Reading an antibody interface on ribosomal protein uS8

The starting design is an antibody Fv that sits against bacterial uS8, a protein of the small ribosomal subunit, using all three heavy-chain CDR loops and two light-chain loops. Every structure here, like every gain or loss in binding, is a computed estimate rather than a measurement.

Target sequence: MMTDPISDMLARIRNAALARHDRAEMPHSHVKQHIAAVLKAEGFLDDVRVSEGEGRKTLTLVMRYGRDRASAIDGVRRISAPGRRVYVRFDRIPRVRSGMGISILSTSRGVMTDRQAREQRVGGELLCEVW

Starting design: VH: QVQLVQSGAEVKKPGASVKVSCKGSGYKFEFHIIHWVRQAPGQRLEWIGEINPLFEVPYYNQKFKGRVTLTVDISASTAYMELSSLRSEDTAVYYCARIKPPGGSEADEDVWGQGTLVTVSS VL: DVVMTQSPLSLPVTPGEPASISCRSSQSLLDSNGNTYLNWYLQKPGQSPQLLIYGASNRASGVPDRFSGSGSGTDFTLKISRVEAEDVGVYYCMQLIQGPHTFGQGTKVEIK

Residues are numbered sequentially along each chain, not by an antibody scheme. Heavy-chain F31 and H32 rest on target G110 and S108, heavy-chain L54 and F55 cover target V31, and heavy-chain E50 forms a salt bridge with target R85. Heavy-chain P101 and light-chain N35 and Y37 gather around target Y87. This design is the first baseline, and a step is carried forward only if it improves predicted binding.

What does heavy-chain Y59->R do to a CDR-H2 tyrosine that lies against target P82 and G83? Predicted binding is sharply reduced, and the swap is dropped. No reliable pose emerges, so we can only infer that a flat ring suits this proline and glycine surface better than a flexible, charged chain.

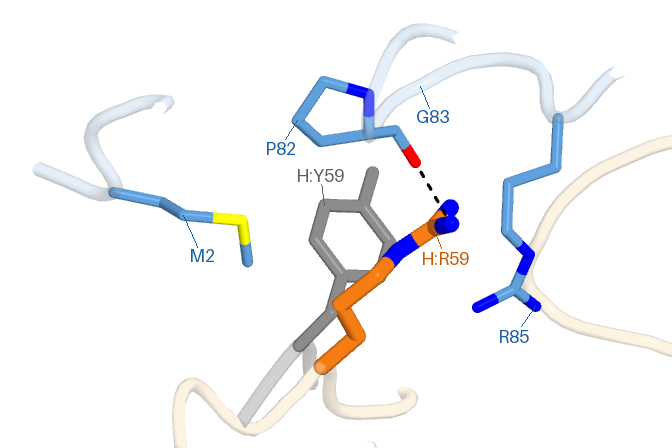
Heavy-chain Y59->R beside target P82, G83 and R85, with the old side chain gray, the new one orange and target residues blue. Only one of the repeated predictions is pictured each time, with dashes for its possible hydrogen bonds; the text follows the consensus of the predictions, so the two can differ.

Heavy-chain I33 touches target R85, so how does I33->E fare? Predicted binding is reduced, and isoleucine stays. The glutamate forms a salt bridge with target R85 and a hydrogen bond to Y87, but also sits close to the target's E125. That repulsion, along with lost packing at target P5 and P82, may outweigh the new bonds.

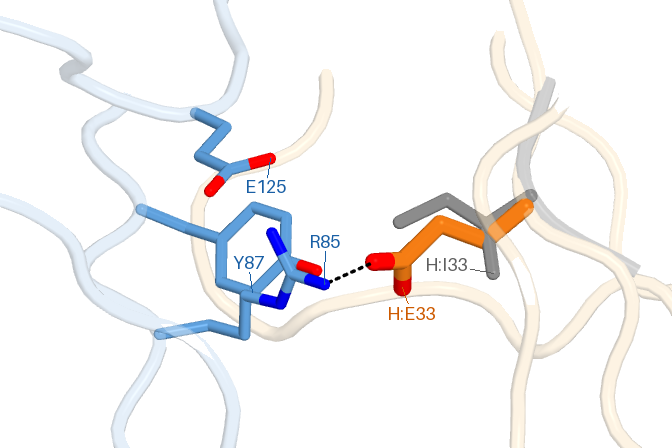
Heavy-chain I33->E with target R85, Y87 and E125.

What about heavy-chain G103->W + light-chain Y37->M? The CDR-H3 glycine only grazes target Y87, V88 and R89, while the CDR-L1 tyrosine leans on target Y87 and hydrogen-bonds to its backbone. Predicted binding is improved, and both swaps enter the baseline. The tryptophan spreads over target Y87, G123 and G124, whereas the methionine makes no lasting contact. The antibody shifts, bringing heavy-chain L54 and I74 onto target H30 and giving up packing at target P5, P82 and R85. Glycines plausibly leave room for a broad ring, though this step alone cannot divide the credit.

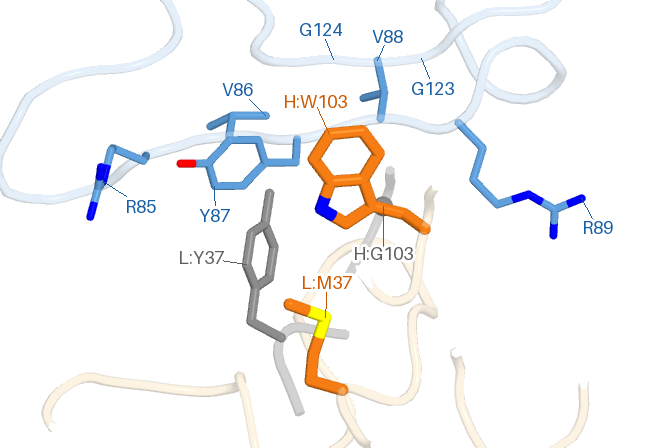
Heavy-chain G103->W + light-chain Y37->M around target Y87, V88, R89, G123 and G124.

How does the design respond to heavy-chain L54->F + light-chain N33->V? The leucine contacts target H30 and V31, and the asparagine hydrogen-bonds with target R92 and the backbone of Y87. Predicted binding is greatly reduced, so neither swap is kept. The larger ring might crowd its site, but without a dependable pose or separate tests, neither change can be blamed.

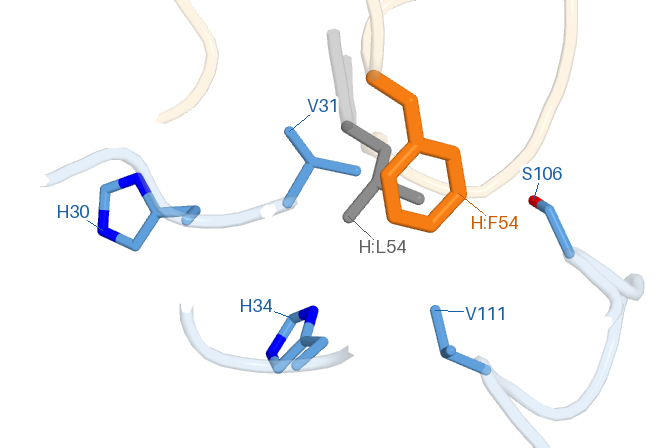
Heavy-chain L54->F near target H30, V31 and H34.

What happens when heavy-chain W103->G alone takes the ring off target Y87, G123 and G124? The result is greatly reduced predicted binding, and tryptophan remains. The antibody can no longer be placed with confidence, which suggests that this ring anchors it.

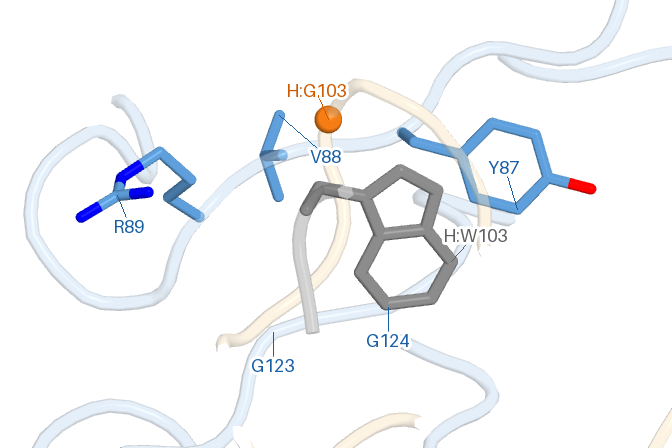
Heavy-chain W103->G with target Y87, G123 and G124.

And light-chain N33->M, which replaces the asparagine bonded to target Y87 and R92? Here predicted binding is improved, and M33 joins the baseline. The methionine settles against target V86 and V88. Covering these nonpolar strand residues is probably worth more than hydrogen bonds that water could also supply.

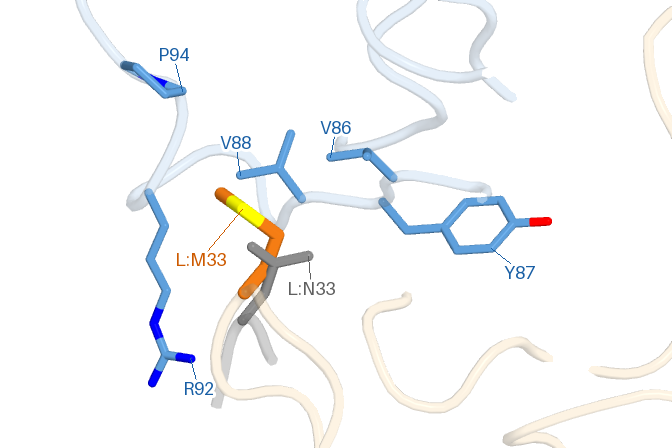
Light-chain N33->M alongside target V86, Y87, V88 and R92.

Heavy-chain F55 nestles against I6 and V31 on the target's helices. What follows from F55->D? Predicted binding is strongly reduced, leaving the baseline as it is. Aspartate still touches target V31 but no longer reaches I6, and placing a charge against this hydrophobic patch is likely costly.

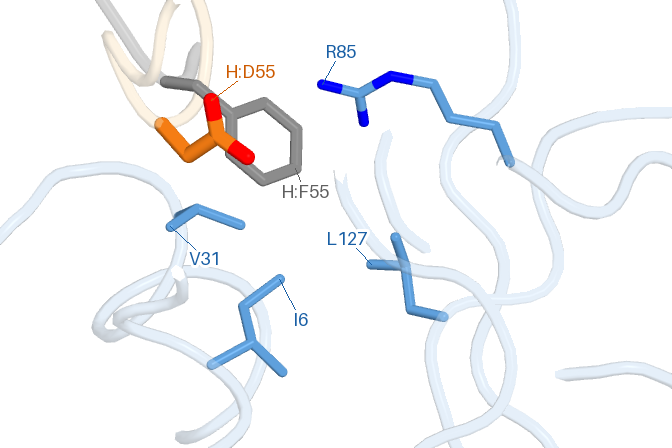
Heavy-chain F55->D near target I6, V31 and R85.

With light-chain M33 in place, what does heavy-chain W103->G do when it uncovers target Y87, G123 and G124? Predicted binding is reduced, less severely than before, and W103 is retained. The antibody repositions, with the glycine making backbone hydrogen bonds to target V88 and R89, while contacts at target V31, H34 and S108 are lost. Light-chain M33 seems to cushion the loss, so the cost of a swap can depend on the rest of the interface.

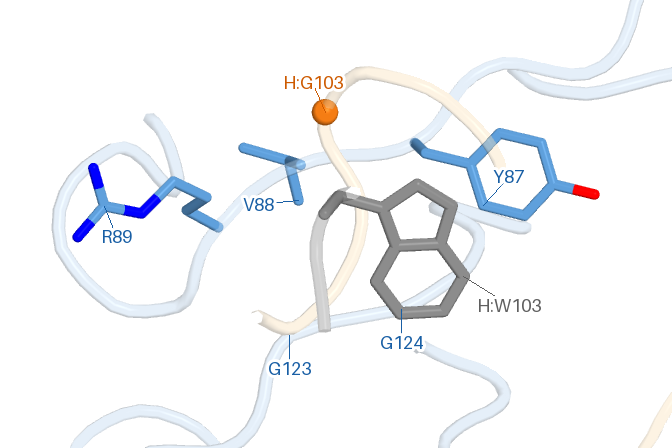
Heavy-chain W103->G beside target Y87, V88, R89, G123 and G124.

Light-chain M37 has no consistent partner on the target, so what comes of M37->Y? Predicted binding is reduced by a wide margin, and methionine stays. The tyrosine regains its packing and hydrogen bond at target Y87, and heavy-chain W103 reaches target R89, while heavy-chain I74 leaves target H30. These contacts do not readily explain the drop.

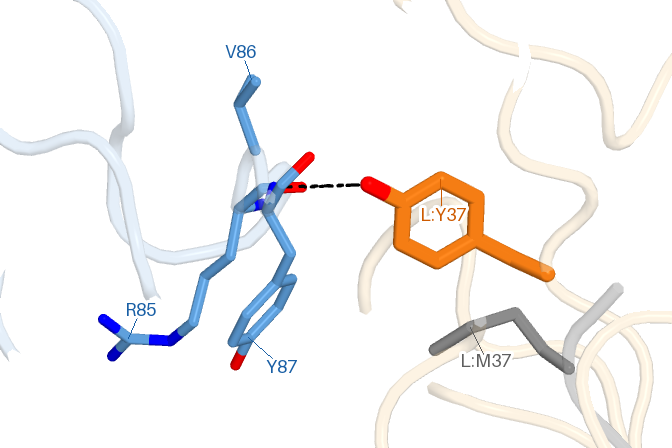
Light-chain M37->Y with target R85, V86 and Y87.

What is the effect of heavy-chain F31->I, where the CDR-H1 ring spans target H34, S108, R109 and G110? This swap leaves predicted binding much reduced and is discarded. Isoleucine touches only target R109. Hydrophobicity alone appears insufficient at a position that bridges a target helix and loop.

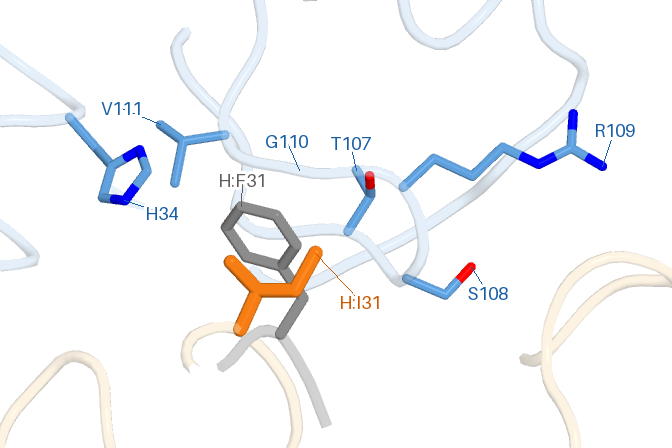
Heavy-chain F31->I among target H34, S108, R109 and G110.

How do heavy-chain F55->D + light-chain M33->N behave together? The phenylalanine covers target I6 and V31, and the methionine covers target V86 and V88. Predicted binding is steeply reduced, and the baseline holds. The aspartate now forms a salt bridge with target R85, and the asparagine recovers its bonds to target Y87 and R92. Each polar residue also fares worse in the single comparisons, so these bonds seem a poor exchange for nonpolar packing.

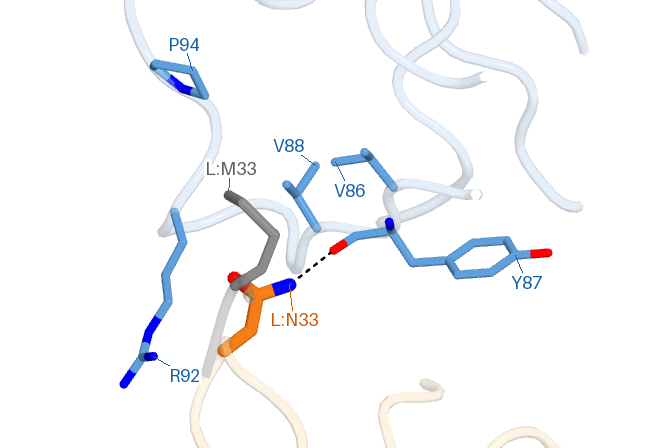
Light-chain M33->N near target V86, Y87, V88 and R92.

In CDR-H3, heavy-chain D108 hydrogen-bonds to target S108. Where does D108->H lead? It leads to greatly reduced predicted binding, so aspartate is kept. Histidine merely brushes target S108 and G123, and heavy-chain H32 loses its bond to the target S108 backbone. New packing at target P5, R85 and L127 comes with losses at H30 and H34. The small hydrogen-bond acceptor probably helps hold the wider interface in register.

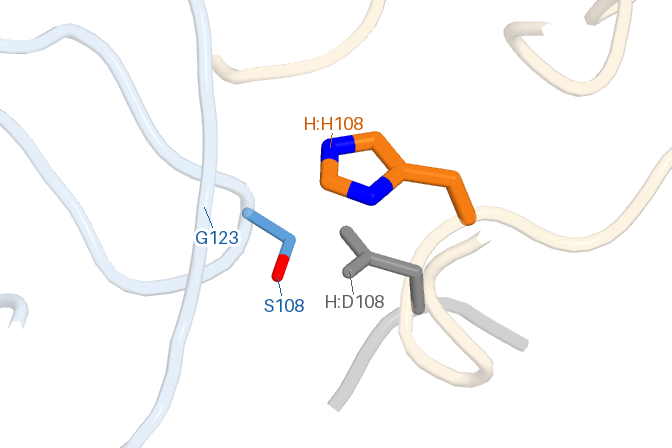
Heavy-chain D108->H with target S108 and G123.

What if heavy-chain S105->R replaces the serine that bonds to the backbone of target R121? Predicted binding is heavily reduced, and the swap is set aside. The arginine lies against target F90 but brings its positive charge near R121, a likely source of repulsion. The bond from heavy-chain H32 to target S108 also disappears.

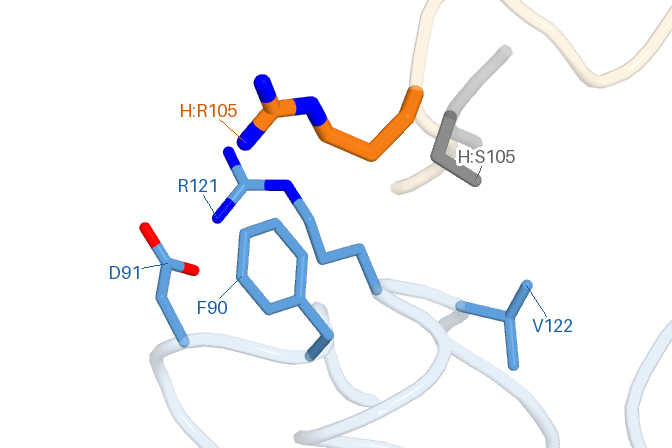
Heavy-chain S105->R beside target F90 and R121.

Heavy-chain H32 rests on target S108 and bonds to its backbone, so what does H32->N change? Predicted binding is improved, and N32 is carried forward. Asparagine keeps both interactions. Nearby, heavy-chain K28 gains packing and a hydrogen bond at target R109, and heavy-chain E30 meets target H34, although heavy-chain L54 loses a backbone bond to target V31. The smaller side chain may let CDR-H1 settle closer.

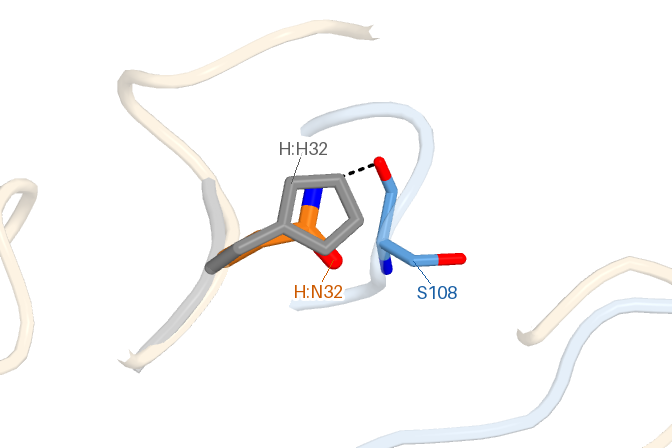
Heavy-chain H32->N against target S108.

The best design of the series carries heavy-chain H32->N + G103->W and light-chain N33->M + Y37->M, and its predicted binding is greatly improved over the start, with a confidently modelled interface.

Final design: VH: QVQLVQSGAEVKKPGASVKVSCKGSGYKFEFNIIHWVRQAPGQRLEWIGEINPLFEVPYYNQKFKGRVTLTVDISASTAYMELSSLRSEDTAVYYCARIKPPWGSEADEDVWGQGTLVTVSS VL: DVVMTQSPLSLPVTPGEPASISCRSSQSLLDSMGNTMLNWYLQKPGQSPQLLIYGASNRASGVPDRFSGSGSGTDFTLKISRVEAEDVGVYYCMQLIQGPHTFGQGTKVEIK

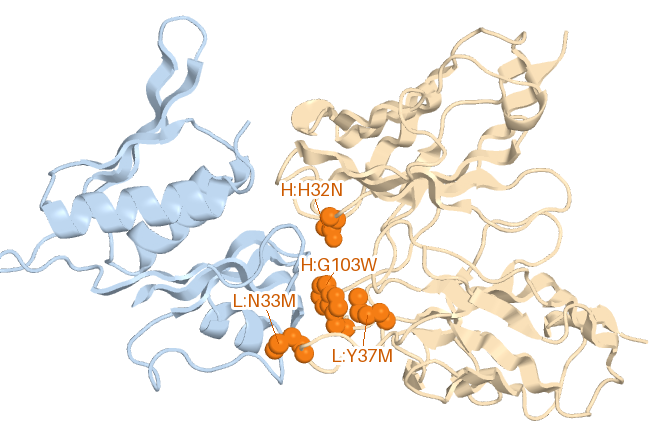
The whole final complex, with the target pale blue, the binder pale orange and side chains that differ from the start as orange spheres.

On this face of uS8, the predictions favor three heavy-chain aromatic anchors: W103 over target Y87, G123 and G124, F31 between target H34 and the S108 loop, and F55 on target I6 and V31. They also favor a flexible nonpolar side chain, light-chain M33, on target V86 and V88, and methionine over tyrosine at light-chain 37 for reasons that remain unclear. Compact polar residues suit the target's loops, with heavy-chain N32 and D108 bonding to target S108 and heavy-chain S105 to the target R121 backbone. Heavy-chain Y59 is worth keeping, as is L54, though the latter is tested only in a pair.

The predictions argue against shrinking the aromatic anchors, enlarging those compact polar residues, placing like charges near target E125 or R121, and trading hydrophobic cover for an extra hydrogen bond or salt bridge.